# Reshaping a minibinder against a SIMPL domain protein

Let's begin with the surface the binder covered: a helix, the strand beside it and some nearby loops on a SIMPL domain-containing protein from Salipaludibacillus agaradhaerens. Every structure and effect you will meet was computed, and none was measured.

The target: MYYLYGEQRYSSLSRSITVMGEGAVRTIPDTATIQIGVVTEGDELSEVQRRNALIMGEVMDVLGDSGIPKENIQTTVYTVQPRYHFVDGQQVFDTYDVTNQVTVTLPTVEGLGDIVDLAVNAGANYISHISFSLGDDAYYYKIALNRAIEDAVAKAVSLSDTLNLTLDTTPVKIEEESYDLVRPLRTLAMETMMATPIEPGDLEITARVKARFRY

The 70-residue starting binder: REYNYFDIFRPMFRAFLEEFGEDAGNFDFDSPEFREFFRREFRKYQPDASEFEIKILQRVFAAFVKRELQ

Modelled complex:
Amino acid sequence: MYYLYGEQRYSSLSRSITVMGEGAVRTIPDTATIQIGVVTEGDELSEVQRRNALIMGEVMDVLGDSGIPKENIQTTVYTVQPRYHFVDGQQVFDTYDVTNQVTVTLPTVEGLGDIVDLAVNAGANYISHISFSLGDDAYYYKIALNRAIEDAVAKAVSLSDTLNLTLDTTPVKIEEESYDLVRPLRTLAMETMMATPIEPGDLEITARVKARFRY
Amino acid sequence: REYNYFDIFRPMFRAFLEEFGEDAGNFDFDSPEFREFFRREFRKYQPDASEFEIKILQRVFAAFVKRELQ
């Protein structure tokens, strides 16, 4: 009687080709996020905070009047920082800095400049954390995923043709790689090593699959 | 550390005055000359800035300049 029970060999082996398929889609961001705020300074904290609140109120009024929904404006930072300078090696109090900022999310990137102009004219003097994204990144990921599967099939076909094999193009196993590949504009420009940044397709969403085929 | 872009804009404002000073009061901030100036000067501080970020931030800088000229 033949054995190798825990080490089944011949009957459990199958001839297969395993490949990694990659797919990508390039698109233009349709969503912008920015932090907008007011910095005030002075030597009496209560007065500095009062001026900050008044100016920030005007900024918030302008943002609201421009049509930005309240849920798209989130107060995210309020800080008080004493500032010092040195005189003859001694730390000397200089002023209080009060920073008040909101995070604004816009379902458009083209309108961001107009919103910032309005905020700055109303008294905003703090701008940071500008980022661009896609509101519906799942839609673009599905496209990238389909392209990754097509790439895997094409690779398996190419390998089987080179080896004179008859490939079954129905995969026996597909594994999707964990997804989180929407890249910021700055990262894409660096990775492509472009001399002039940013053409249509400023964001790249990628997908990767591992596919196993029998032959 | 978090950067306030207006800390970058102050030295850029001095460069703006050096390059365009006589015309600053009637300057066309939609001109190609302004776009090239902003791109060149801003990338000294943010070399990785995308054209998309530059497009947005040049408008912010224009508002800053207009405010400083008042």

The binder's N-terminal loop and the start of helix 1 lay along the strand, while helix 3 reached across to the target's helix. Each new design was built from, and compared with, the best so far, which I'll call the working design.

## Design 1: F52R

F52, in binder helix 3, rested against the target's F132. Arginine here was predicted to stabilize the complex, and we kept it. It still met F132, reached the target's P29 and V109, and formed a salt bridge with D202. A long side chain with a charged tip probably suited this mix of nonpolar and acidic neighbors.

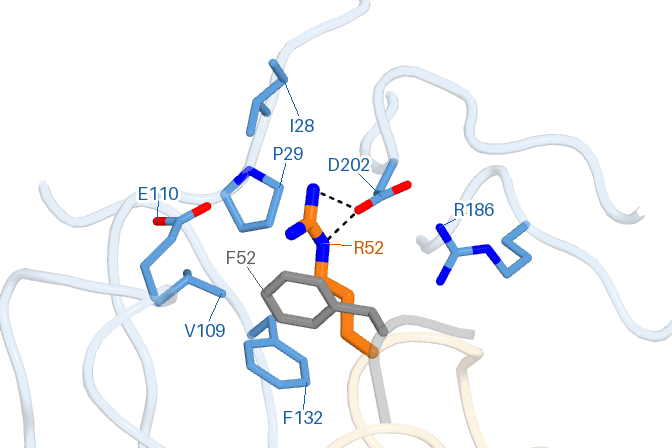
F52R near the target's P29, F132 and D202, with the old side chain gray, the new one orange and target residues blue. Only one of the repeated predictions is pictured each time, with dashes for its possible hydrogen bonds; only those that persist from model to model count as bonds in the text.

## Design 2: E2D and K66R

E2, in the N-terminal loop, grazed the target's H129, and K66, in helix 3, had no lasting partner. The pair was predicted to stabilize the complex and was carried forward. D2 hydrogen-bonded to H129, while R66 stayed free. That bond may have helped, but neither substitution was tested alone.

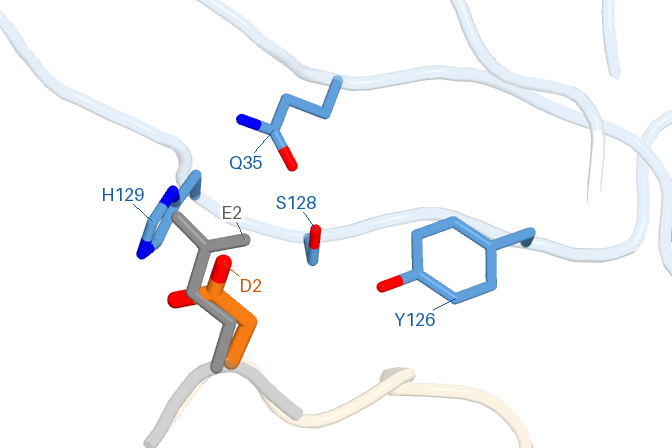
E2D beside the target's S128 and H129.

## Design 3: F6M

F6, in helix 1, nestled against the target's V120, N125 and I127. Methionine was predicted to destabilize the complex. It kept N125 and I127 but lost V120, perhaps because a flexible chain filled this spot less well than a flat ring.

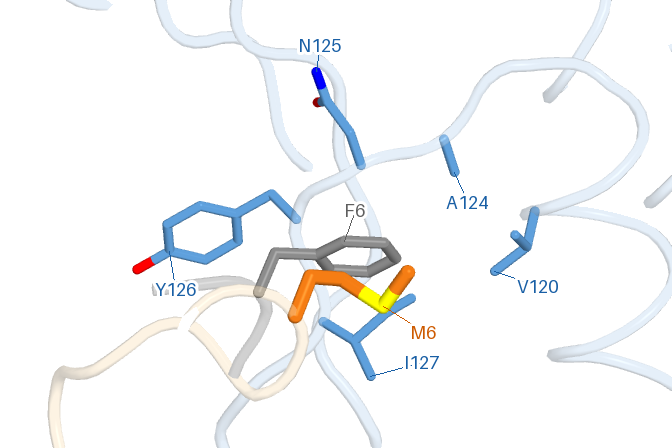
F6M with the target's V120, N125 and I127.

## Design 4: E53Q and I56V

In helix 3, E53 touched the target's I130 and F132, and I56 touched L112 and F132. Together, the substitutions were predicted to stabilize the complex, so both entered the working design. Q53 stayed on F132 and hydrogen-bonded to the I130 backbone; V56 retained L112. An amide can donate a hydrogen bond where a carboxylate cannot, which may explain the gain, though the credit cannot be divided.

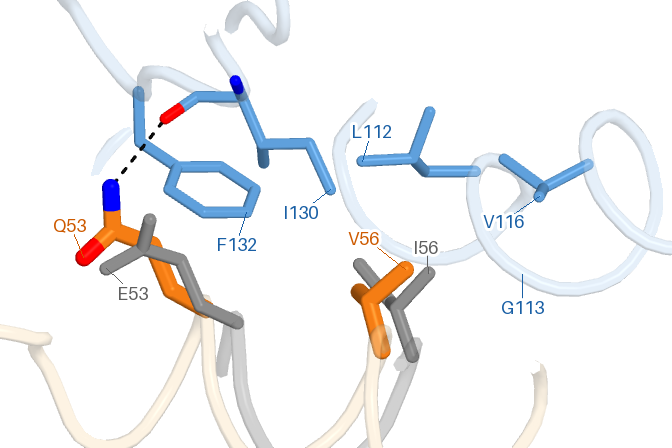
E53Q and I56V facing the target's L112, I130 and F132.

## Design 5: F6M and S50T

F6 sat on the target's V120, N125 and I127, while the binder's loop residue S50 had no regular contact. This combination was predicted to destabilize the complex. T50 reached the target's P184, but M6 again let go of V120.

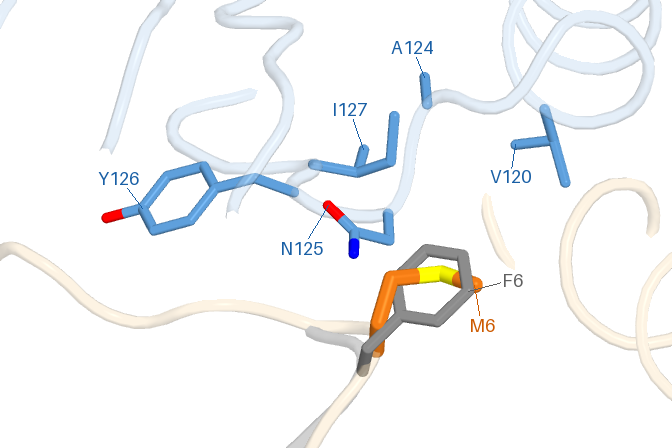
F6M among the target's V120, N125 and I127.

## Design 6: F6M

Now take the same substitution alone, with the ring starting from the same neighbors. The prediction was again a destabilized complex. M6 held only N125 and I127 on the target, so S50T was not needed to explain the previous loss.

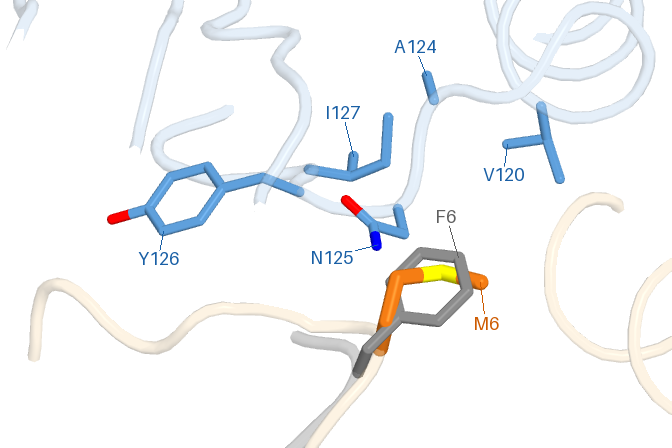
F6M next to the target's V120 and I127.

## Design 7: R67K

R67, late in helix 3, just brushed the target's V120. Lysine left predicted stability essentially unchanged and was not adopted. It brushed V120 too, one long basic side chain apparently standing in for another.

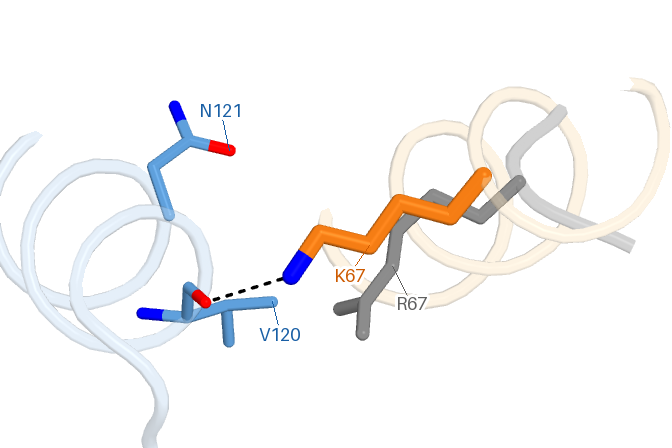
R67K near the target's V120 and N121.

## Design 8: F6N

Here the ring covering the target's V120, N125 and I127 became asparagine. This was predicted to destabilize the complex greatly. The binder shifted, N6 landed on the target's S128, and the binder's N4 lost its hold on the strand, despite new contacts from R52 and V56. A small polar residue probably could not anchor this end.

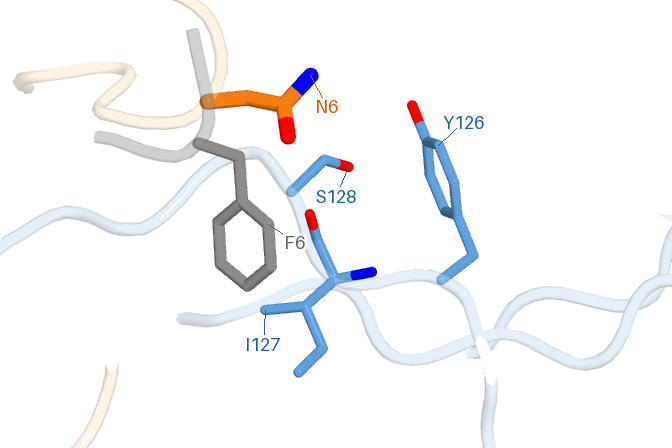
F6N near the target's I127 and S128, with the old binder laid onto the new pose.

## Design 9: D2N and E51D

In this model, D2 skimmed the target's Y126, and E51, in helix 3, skimmed E199. Predicted stability hardly moved, and the working design stayed. N2 hydrogen-bonded to the target's H129 and D51 touched P200, with no evident net benefit.

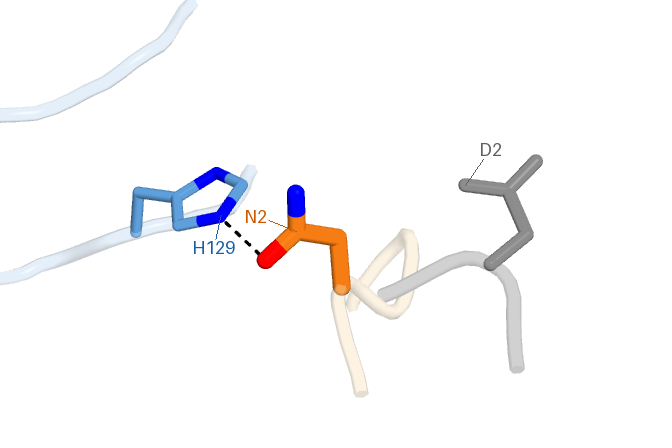
D2N beside the target's H129, with the old binder laid onto the new pose.

## Design 10: Y5F and L57F

Y5, in helix 1, made a backbone hydrogen bond with the target's I127 and lay against S128 and I130. L57, in helix 3, also touched I130. The pair was predicted to destabilize the complex severely, and the binder could not be placed reliably. Crowding near I130 or the missing hydroxyl could have been responsible.

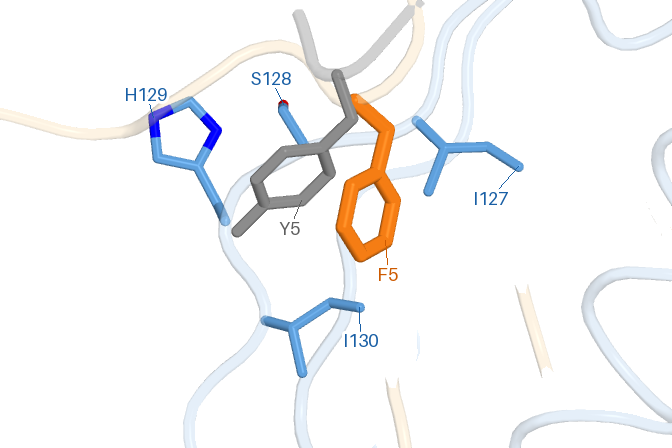
Y5F with the target's I127, S128 and I130.

## Design 11: F6W and R52Y

F6 covered the target's V120, N125 and I127; R52 lay on P29 and F132 and paired with D202. A strongly destabilized complex was predicted. W6 kept the same neighbors, and Y52 added the target's I28 but gave up the salt bridge. The lost charge, tryptophan's bulk or both may have been costly.

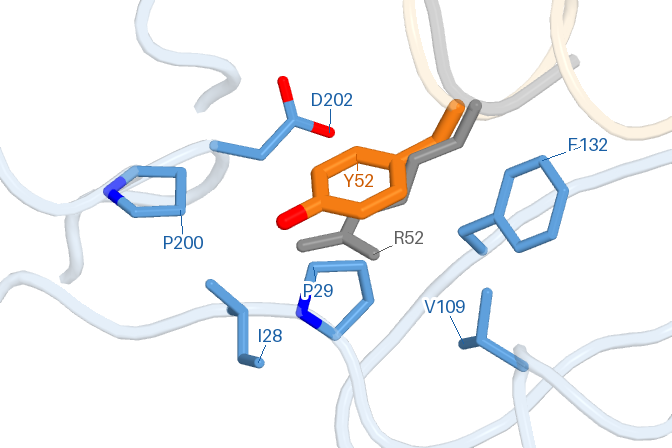
R52Y among the target's I28, P29, F132 and D202.

## Design 12: N4F

N4, in the N-terminal loop, hydrogen-bonded to the target's backbone at N125 and I127 and leaned on Y126. Phenylalanine was predicted to destabilize the complex sharply, leaving no trustworthy binding pose. Its ring cannot make those bonds, which probably helped fasten the loop to the strand.

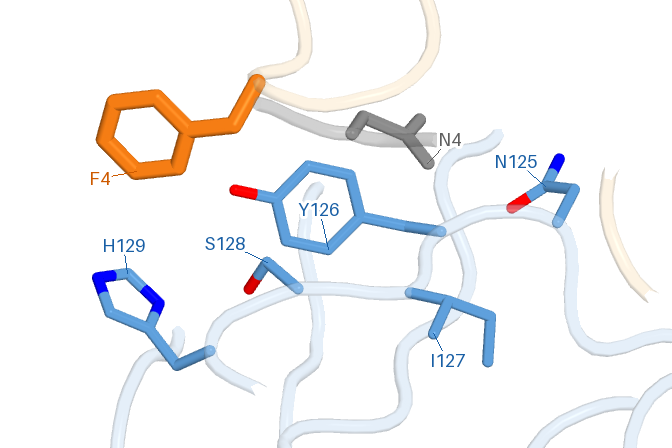
N4F along the target's N125, Y126 and I127.

## Design 13: V60A and R67K

V60, in helix 3, pressed on the target's V116, and R67 grazed V120. These substitutions were predicted to stabilize the complex, and we kept both. A60 touched the target only lightly, but K67 hydrogen-bonded to the V120 and N121 backbone. The binder's V56 gained V116, A63 gained V120, and R66 formed a salt bridge with D117, although R52 packed less against D202.

Remember that R67K alone was neutral. That points to V60A, alone or with lysine, perhaps letting the helices settle closer.

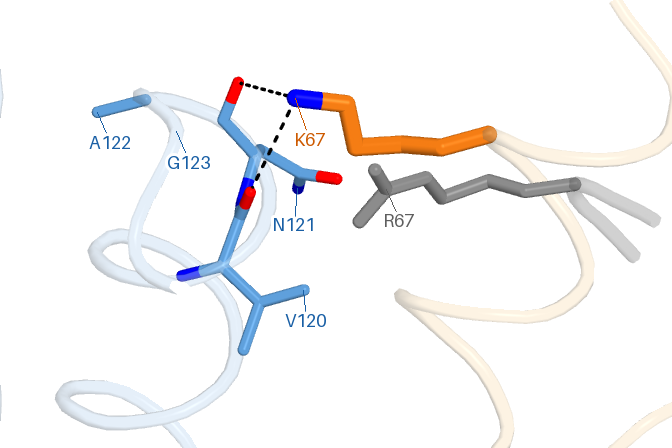
R67K beside the target's V120 and N121.

## Design 14: D23V and D48E

D23, in helix 1, made no persistent target contact, and D48, in a binder loop, grazed the target's R186. No real change in stability was predicted, so neither substitution stayed. Neither new side chain engaged the target steadily.

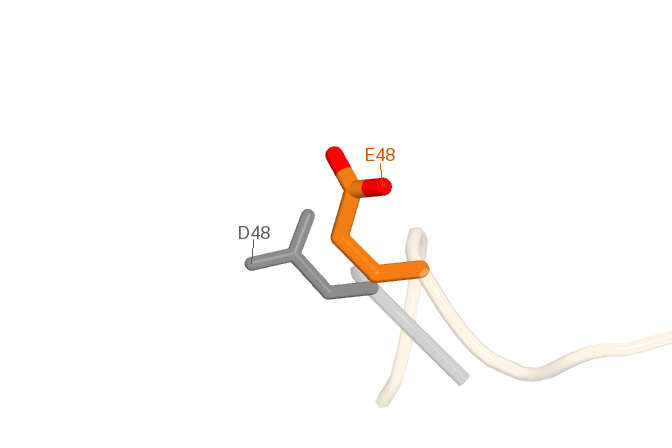
D48E, with no target residue close enough to draw.

## Design 15: L57S and R59L

In helix 3, L57 touched the target's I130, while R59 lay over G113 and formed salt bridges with D114 and D117. The pair was predicted to destabilize the complex heavily, and the binder's position became uncertain. Serine removed nonpolar surface and leucine removed a charge; either could have mattered.

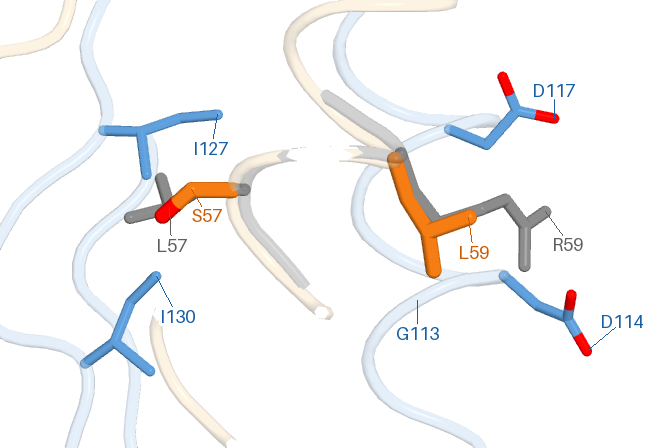
L57S and R59L near the target's D114, D117 and I130, with the variant laid onto the earlier pose.

## Design 16: D48E

D48, lightly touching the target's R186, was now lengthened on its own. Predicted stability stayed level, and the working design stood. E48 did form a salt bridge with R186, but a pairing from a loop may have repaid little of its cost in lost water and flexibility.

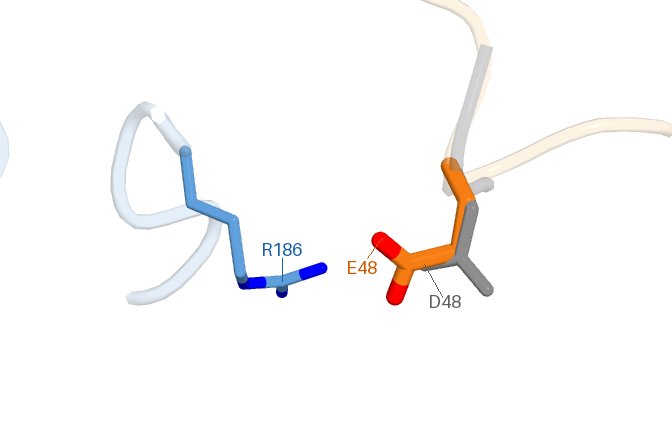
D48E and the target's R186.

## Design 17: F6M and F64L

F6 lay on the target's V120, N125 and I127, and F64, in helix 3, skimmed V120. The prediction was a large destabilization of the complex. M6 kept its neighbors this time, L64 still skimmed V120, and K67 lost its packing there. These contacts did not explain so large a drop.

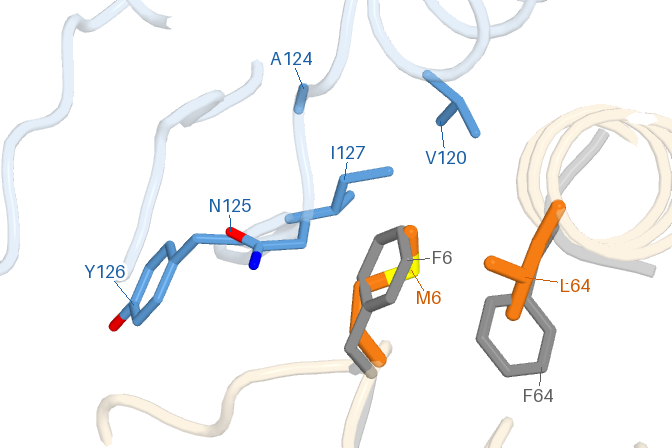
F6M and F64L around the target's V120 and I127.

## Design 18: F9L and S50T

Neither F9, in helix 1, nor the loop residue S50 held a steady target contact. The pair was predicted to destabilize the complex markedly, with no dependable pose. F9 may have supported the binder's own fold, but the contacts could not settle the cause.

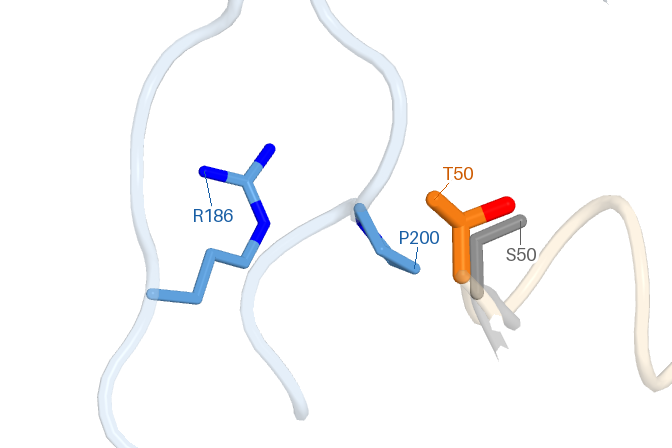
S50T near the target's R186 and P200.

## What this target wanted

The best overall was design 13, carrying E2D, F52R, E53Q, I56V, V60A, K66R and R67K. It was predicted to form a far more stable complex than the starting binder, with a confidently modelled interface.

Its sequence: RDYNYFDIFRPMFRAFLEEFGEDAGNFDFDSPEFREFFRREFRKYQPDASERQIKVLQRAFAAFVRKELQ

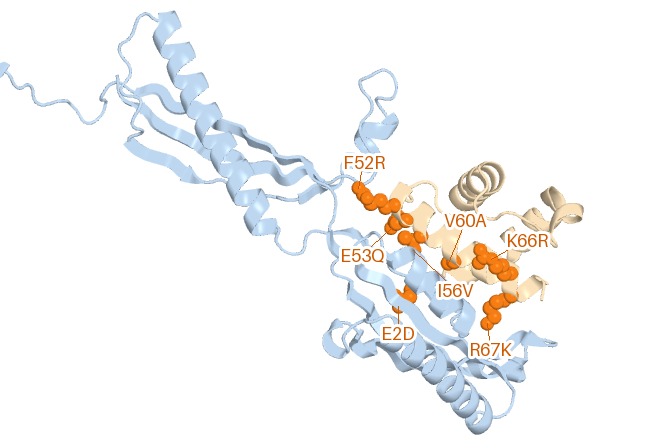
The final complex, with the target pale blue, the binder pale orange and side chains that differ from the start as orange spheres.

So what did the predictions favor? Along the target's strand, they favored the binder's N4 for backbone hydrogen bonds, Y5 against I127 and I130, and phenylalanine at position 6 over V120 and I127.

On helix 3, they favored arginine at 52, spanning the target's F132 and D202, and, in combination, glutamine at 53 and compact nonpolar residues at 56 and 60. L57 covered the target's I130, R59 and R66 met the acidic patch at D114 and D117, and K67 bonded to the backbone at V120 and N121.

The predictions argued against a ring at binder position 4 and against methionine or asparagine at 6. They also advised caution, from paired substitutions only, about replacing Y5, F9, R52, L57, R59 or F64. Extra contacts at the rim, such as the salt bridge from E48, brought no predicted gain.